Engineer: What surface does this nanobody cover on its target, the bacterial mRNA interferase PemK?

The target sequence is: MKHEAGRVVLIPFPFSDPKSQKKRPVLMLTAPDGFGDFIALAITSKGYHANAVTLVQDDMEEGVLPKPSWIRTDKVFTLSHDFIVSMVGRVSGKVVEQAVMGLCNKVSA

The starting nanobody is: QVQLVQSGGGLVQAGGSLRLSCAASVRDFSSYLVGWYRQAPGKQRELVADILSNGYTNYADSGKGRFTISRDNAKNTVYLQMNRLKPEDTAVYYCHAFDWLDDTDSAWGQGTQVTVSS

Predicted complex (target, then binder):
């Protein structure tokens, strides 16, 4: 299983409960580091988000996105690859660049 | 809201096999993570296996190598093939569907008893 930047994966939610039945999608911004940790942004299909990058099926290089969605550039997490439950797919490099730029703009404001 | 109807289960001798089915009542099942859980008397409900519409699967250690989850998207049905059953597999088995993208719809099946006699 390749864990790399641009992957969309499912993680148990809340992220502090690895046995949760609820799973939420996140976009990996980095590959796991030497301790297996990676940086990620939350993905949602609920409502409009002013600080979000639009994600549609045409943006997916791999996998299926059931509905138009948003990458939340204001919802950043450090997560362990050990808790990745499923691999949804992968977004284009352009989407990753937009997401990183959005995060950087948010934290530099 | 998704509704789930289970079938299969019953009494089987150790070493035997059973196939569980979980049929969904939604028009588009593709956004759901579907899994099988089990609950033995006096124990907490635990994941057995789950599957996404793209065929990606996850298995708990207890049934790894013996259990196979599969999905027929045309029939909106998920199956659990259980082989080489052991008395320790005795439990009520539940299917669960969760809309992983919306997080607004989930459901449990009604449960089916699996009893493995030694």
């Amino acid at each position: 299983m390749k864990h790399e930047a641009g992957r969309v994966v499912l993680i148990p939610f809340p992220f502090s409960d690895p046995k949760s039945q609820k799973k939420r999608p996140v976009l990996m911004l980095t590959a796991p580091d030497g301790f297996g940790d990676f940086i990620a942004l939350a993905i949602t299909s609920k409502g409009y988000h002013a600080n979000a990058v639009t994600l549609v099926q045409d943006d997916m290089e791999e996998g299926v996105l059931p509905k138009p969605s948003w990458i939340r550039t204001d919802k950043v997490f450090t997560l362990s690859h050990d808790f990745i439950v499923s691999m949804v797919g992968r977004v284009s490099g352009k989407v990753v660049e937009q997401a990183v730029m959005g995060l950087c703009n948010k934290v530099s404001a | 809201q998704v509704q789930l109807v289970q079938s299969g289960g019953g009494l089987v001798q150790a070493g035997g096999s059973l196939r569980l089915s979980c049929a969904a009542s939604v028009r588009d099942f593709s956004s759901y993570l579907v899994g099988w859980y089990r609950q033995a008397p006096g124990k907490q409900r635990e994941l057995v296996a789950d599957i996404l519409s793209n065929g990606y699967t996850n298995y708990a250690d207890s049934g790894k190598g013996r259990f196979t989850i599969s999905r027929d998207n045309a029939k909106n049905t998920v199956y659990l093939q259980m082989n080489r059953l052991k008395p320790e597999d005795t439990a009520v088995y539940y299917c669960h569907a969760f809309d992983w993208l919306d997080d607004t719809d989930s459901a449990w099946g009604q449960g089916t008893q699996v009893t493995v006699s030694s």

Analyst: It covers strands and loops that combine a basic region, K22, K23, R24, K46 and K67, with nonpolar patches formed by L10, P25, V64, P66 and V88. All structures and effects here come from computation, not experiment. Numbering runs sequentially along each chain and follows no antibody scheme.

Engineer: In the binder's CDR2, N54 hydrogen-bonds to the backbone of target M87 and V88. Does the N54D variant still hold on as well as before?

Analyst: No, it is predicted to hold on far less well, so the starting design stays. No reliable binding arrangement emerges. Aspartate may fail because it puts a negative charge, with no hydrogen to donate, beside backbone carbonyls and nonpolar side chains.

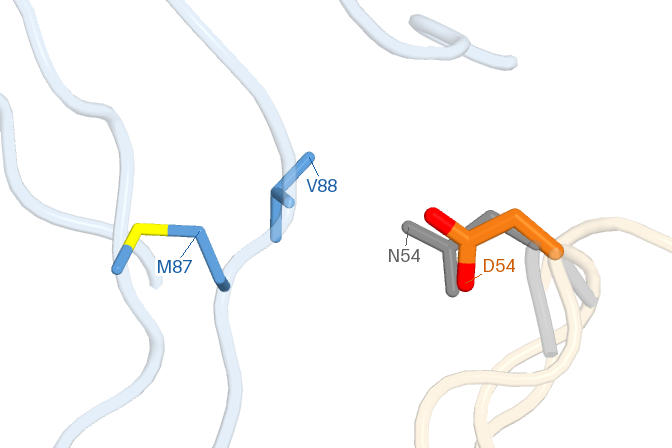
N54D is laid onto the earlier design's pose near M87 and V88, with the old side chain gray, the new one orange and target residues blue. The close-ups each come from a single predicted structure, whose polar contacts are dashed; the description keeps to bonds found in a majority of the models.

Engineer: S30 in CDR1 just grazes target P66. Is S30F beneficial, detrimental or neutral?

Analyst: Beneficial, by prediction, and it becomes the best design so far. F30 lightly touches target V64 and P66, while binder L52 loses contact with target S86. A nonpolar side chain probably suits this patch better than serine, though the contact is thin.

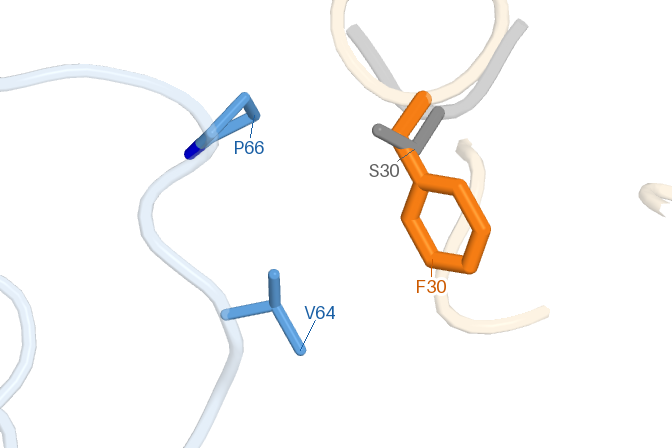
S30F is shown beside target V64 and P66.

Engineer: With S30F carried forward, T104 in CDR3 rests against target K46. Is binding lost with T104V?

Analyst: Yes, predicted binding declines, so threonine stays. V104 finds no steady partner, although binder L101 gains contact with target S45 and binder D103 forms a salt bridge with R24. Valine has nearly threonine's shape, so the hydroxyl may help a short side chain settle here.

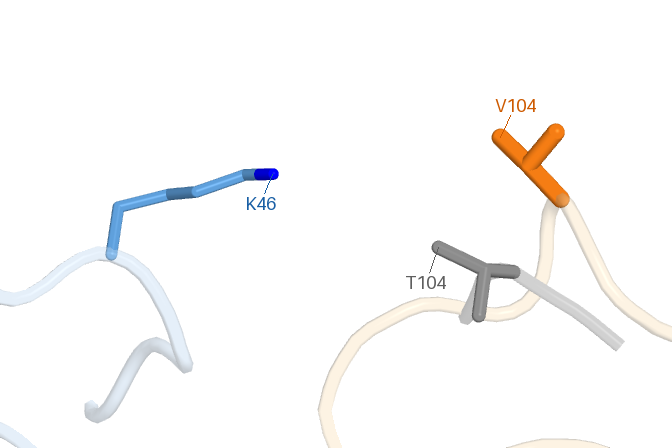
T104V is shown beside target K46.

Engineer: Y56 in CDR2 lies against target S86 and M87. Does Y56I hold on as well?

Analyst: Yes, and even better in the model, making it the best design so far. I56 only brushes target M87 and V88. Elsewhere, binder Y37 hydrogen-bonds to target K23, N54 meets V64, and the L101 backbone bonds to S45. Binder L52 leaves V88, and D102 and D103 lose salt bridges to K67 and K22. The smaller side chain may let the whole interface reseat.

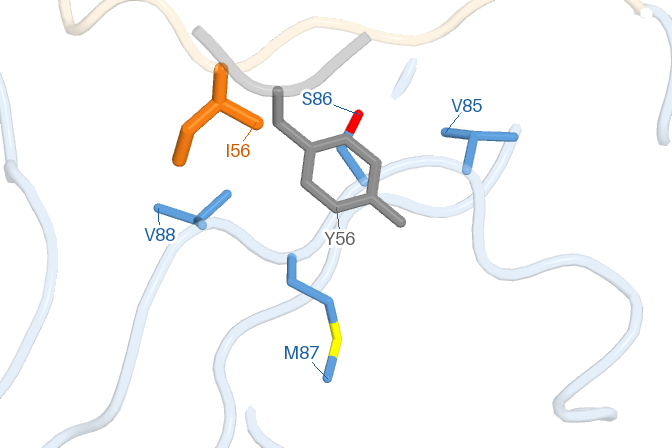
Y56I is shown with target V85, S86, M87 and V88.

Engineer: The design now carries S30F+Y56I, and binder T104 still contacts target K46. Which label fits T104F: beneficial, detrimental or neutral?

Analyst: Strongly detrimental in the prediction, so it is dropped. The nanobody cannot be placed with confidence, leaving no new contacts to read. A rigid aromatic ring may be too bulky for this spot.

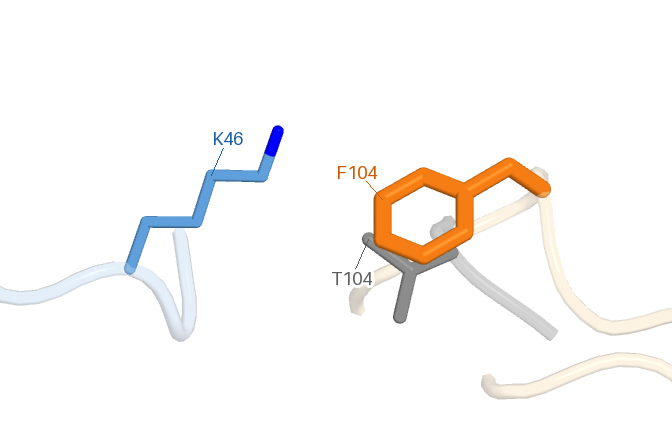
T104F is shown near target K46.

Engineer: S31 in CDR1 skims target P66 and K67. L101 in CDR3 nestles against target L65, P66 and K67, and its backbone hydrogen-bonds to R24, T44 and S45. Is binding lost with S31N+L101Y?

Analyst: Yes, computed binding falls sharply, and neither mutation is kept. There is no dependable bound structure. Tyrosine might crowd the leucine's site and disturb those backbone bonds, but this pair cannot separate its effect from that of S31N.

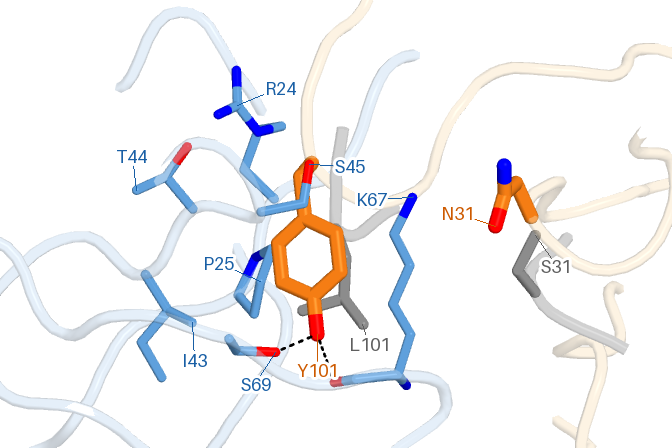
S31N+L101Y is shown with target residues including R24, T44, S45 and K67.

Engineer: N58 in CDR2 makes faint contact with target V85 and S86. Does N58W keep the same hold?

Analyst: No, it is expected to hold on less well, and asparagine stays. W58 only grazes V85, while binder S31 moves against target P66. The large ring apparently finds little surface to bury itself against.

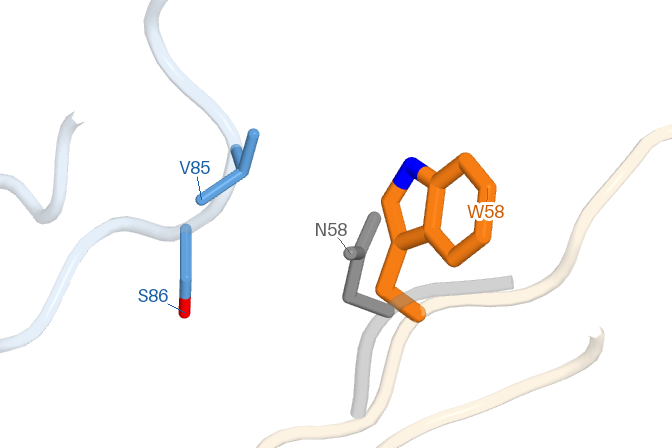
N58W is shown beside target V85 and S86.

Engineer: L52 in CDR2 sits against target L10. Would you call L52M beneficial, detrimental or neutral?

Analyst: Detrimental, as modelled, so leucine stays. M52 reaches both L10 and V88, and binder S31 gains contact with target P66, but binder N54 loses V64. The contacts don't clearly explain the decline; holding a flexible methionine still may cost more than its reach returns.

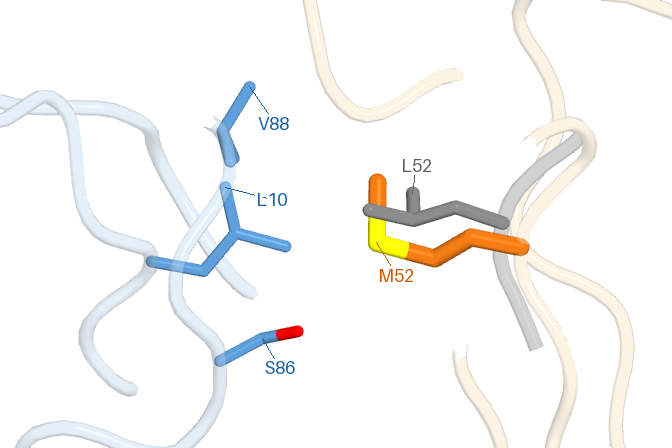
L52M is shown with target L10, S86 and V88.

Engineer: Binder F30 now leans on target V64 and P66, and D103 in CDR3 forms a salt bridge with target K46. Is binding lost with F30P+D103R?

Analyst: Yes, predicted binding drops steeply, and the pair is discarded. No trustworthy placement emerges. Arginine would bring positive charge to an already basic surface, and proline could distort CDR1. Either or both could be responsible.

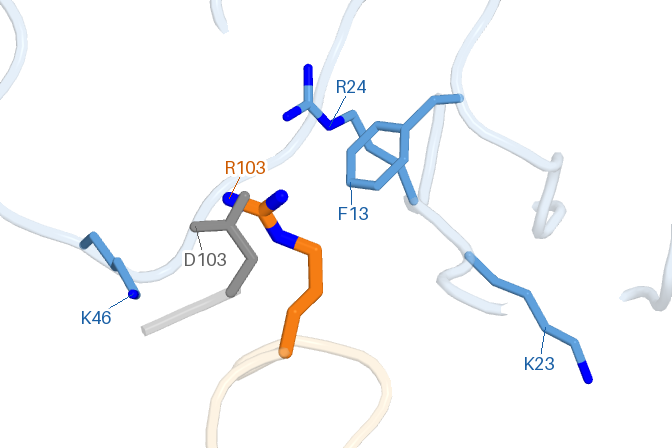
D103R is shown with target F13, K23, R24 and K46.

Engineer: Binder L101 has its side chain against target L65, P66 and K67, and its backbone bonded to R24, T44 and S45. Does L101Q hold on as well?

Analyst: No, its predicted hold is far weaker, so leucine remains. The model cannot settle on a bound arrangement. Glutamine is similar in size but polar, which suggests that this site depends on leucine's nonpolar character or branched shape.

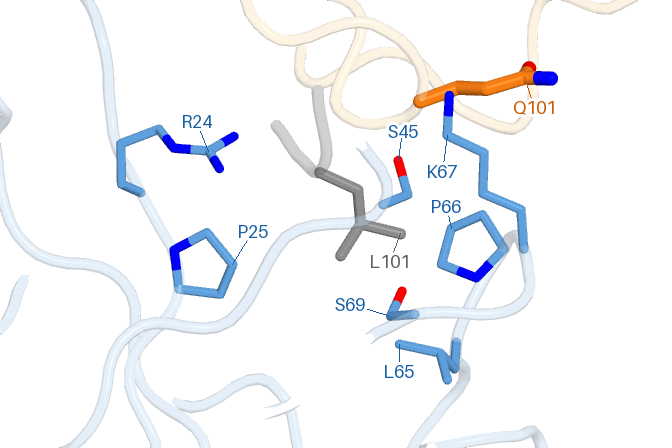
L101Q is laid onto the earlier design's pose among target residues including R24, S45, L65, P66 and K67.

Engineer: Binder N54 contacts target V64, and F98 in CDR3 lies along target K22, K23 and R24. Choose a label for N54S+F98Y: beneficial, detrimental or neutral.

Analyst: Beneficial, by a large predicted margin, and this is now the best design so far. S54 keeps the V64 contact, Y98 lies along K22 and K23, and binder D102 regains its salt bridge with target K67. Serine is small and uncharged, and tyrosine keeps a ring against the lysines while adding polarity. Either could help, and neither can be credited alone.

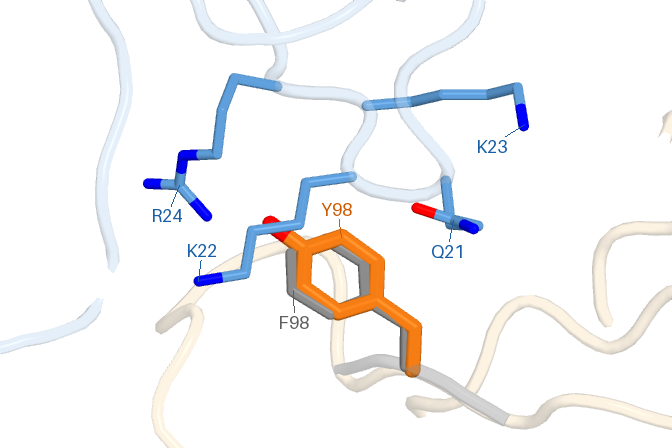
F98Y is shown with target Q21, K22, K23 and R24.

Engineer: With N54S+F98Y added, binder L101 still fits against target L65, P66 and K67 and bonds through its backbone to R24, T44 and S45. Is binding lost with L101S?

Analyst: Yes, modelled binding declines greatly, and leucine is retained. S101 keeps the backbone bond to R24, touches P25 and T44, and hydrogen-bonds to S45, but abandons L65, P66 and K67. Among other shifts, binder D102 loses its bridge to K67. As with glutamine, polarity seems a poor substitute for leucine's fit against that loop.

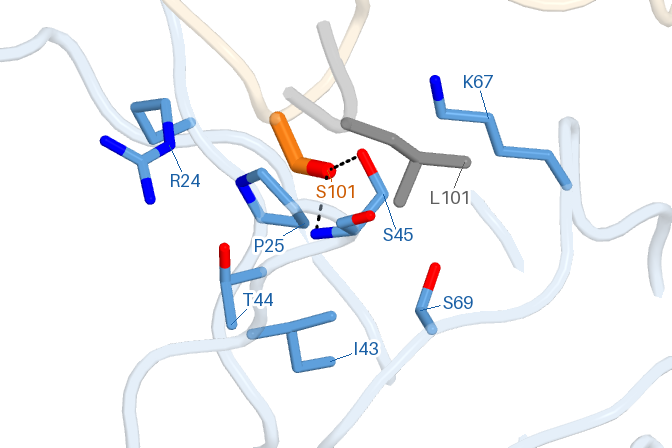
L101S is shown with target residues including R24, P25, T44 and S45.

Engineer: Binder N58 rests on target V85, and D99 in CDR3 makes a salt bridge with target K67. Does N58T+D99I hold on as well as before?

Analyst: Yes, about as well by prediction, so the best design so far is unchanged. T58 hydrogen-bonds to target K23 and S86, while I99 hardly reaches K67. Binder Y37 and Y98 gain bonds to the target backbone, but L33 and Y37 lose contacts with K23, and H96 with Q21. Gains may offset losses, or both mutations may matter little.

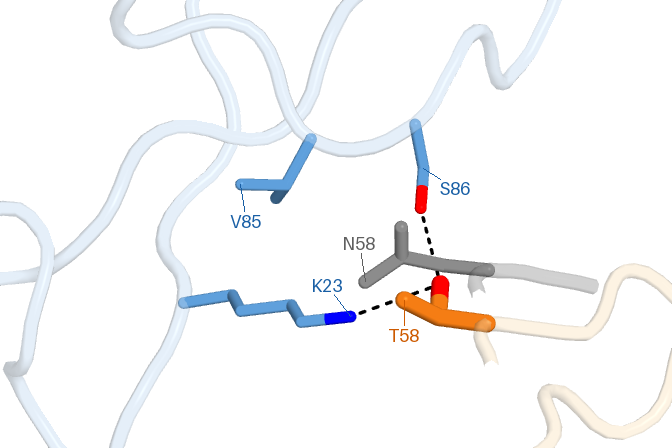
N58T is shown with target K23, V85 and S86.

Engineer: Binder T104 remains against target K46. Is T104L beneficial, detrimental or neutral?

Analyst: Neutral in the prediction, and it isn't carried forward. L104 trades the K46 contact for a backbone hydrogen bond to target K22. Nearby contacts rearrange, with binder L101 losing its bond to T44. The hydroxyl is evidently dispensable, and leucine may adapt in a way that valine and phenylalanine cannot.

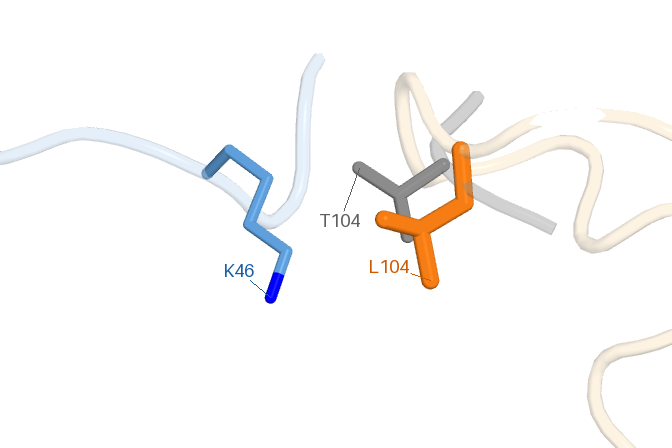
T104L is shown beside target K46.

Engineer: Binder F30 covers target V64 and P66. Is binding lost with F30I?

Analyst: No, it's predicted to be preserved, though with no clear gain phenylalanine stays. I30 makes only glancing contact with P66. This suggests that a sizeable nonpolar residue is enough here, without an aromatic ring.

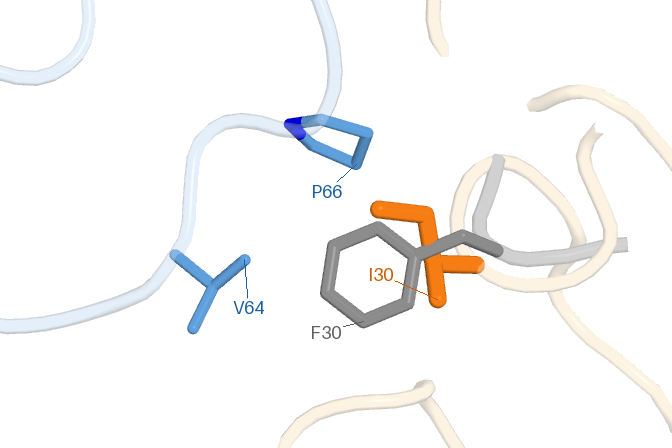
F30I is shown beside target V64 and P66.

Engineer: Binder Y98 lies along target K22 and K23, and binder D99 pairs with target K67. Does Y98D+D99Y keep the same hold?

Analyst: No, its computed hold is much weaker, and the swap is dropped. D98 touches K22 and bonds to the K23 backbone, while Y99 replaces the K67 salt bridge with a hydrogen bond. Binder L52 and W100 gain contacts, but D50 loses its salt bridge to target K23, and L101 its backbone bonds to T44 and S45. The placement of ring and charge probably matters for seating CDR3, though their separate effects are unknown.

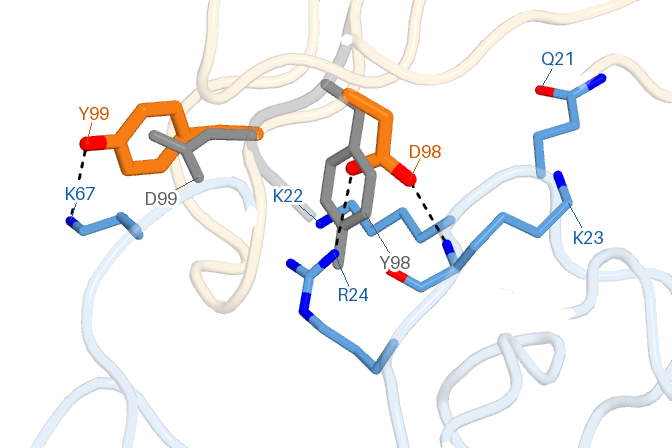
Y98D+D99Y is shown with target Q21, K22, K23, R24 and K67.

Engineer: L33 in CDR1 presses against target K23. Which is L33M: beneficial, detrimental or neutral?

Analyst: Neutral, as modelled, so leucine stays. M33 lightly touches target L10 and K23. Binder S31 gains contact with K67 and Y98 bonds to the K23 backbone, while Y37 loses its K23 bond. The position seems to tolerate another nonpolar side chain of similar size.

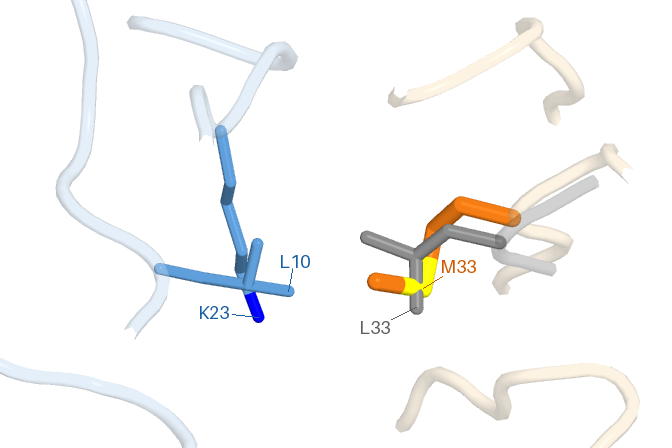
L33M is shown with target L10 and K23.

Engineer: Binder L33 contacts target K23, and binder L52 contacts target L10. Is binding lost with L33M+L52V?

Analyst: Yes, predicted binding declines, and the pair isn't kept. M33 again skims L10 and K23, and V52 scarcely reaches L10. Since L33M alone is neutral, L52V is the likely cause, at least in this pairing. Valine is probably too short to fill the space.

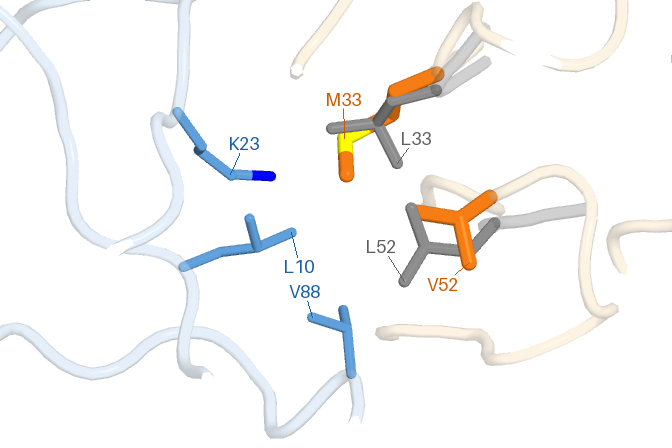
L33M+L52V is shown with target L10, K23 and V88.

Engineer: Which design comes out best overall?

Analyst: The one carrying S30F+N54S+Y56I+F98Y. It is predicted to bind far better than the start, and its interface is modelled with confidence.

Its sequence is: QVQLVQSGGGLVQAGGSLRLSCAASVRDFFSYLVGWYRQAPGKQRELVADILSSGITNYADSGKGRFTISRDNAKNTVYLQMNRLKPEDTAVYYCHAYDWLDDTDSAWGQGTQVTVSS

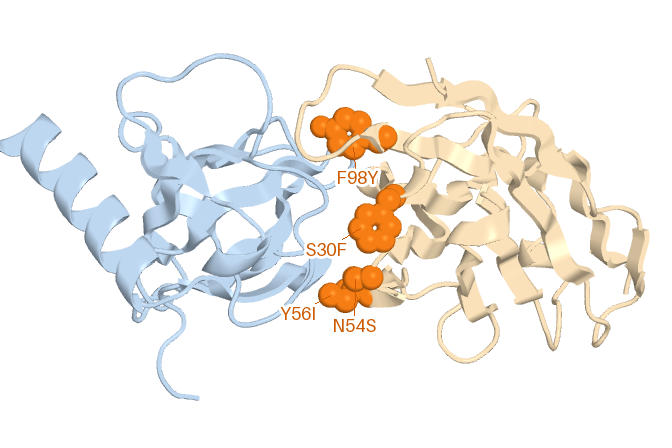
The whole final complex is shown with the target pale blue, the binder pale orange and the side chains that differ from the start as orange spheres.

Engineer: What does this target want from a binder?

Analyst: The predictions favor a CDR3 with a nonpolar center and acidic flanks. Binder W100, never varied here, contacts target L10, P25, P66 and V88. L101 fits against L65, P66 and K67 while its backbone bonds to R24, T44 and S45. An aromatic residue at binder position 98 lies along K22 and K23, while D99 and D102 pair with target K67, and D103 with K22. Outside CDR3, binder D50 and Y37 also engage K23.

Around that center, they favor phenylalanine or isoleucine at binder position 30, leucine or methionine at 33, leucine at 52, a small uncharged residue at 54, isoleucine at 56, and threonine or leucine at 104. They disfavor polar replacements for L101, aspartate at 54, methionine or probably valine at 52, tryptophan at 58, and valine or phenylalanine at 104. The combinations S31N+L101Y, F30P+D103R and Y98D+D99Y are also predicted to weaken binding greatly, though the blame within each pair remains open.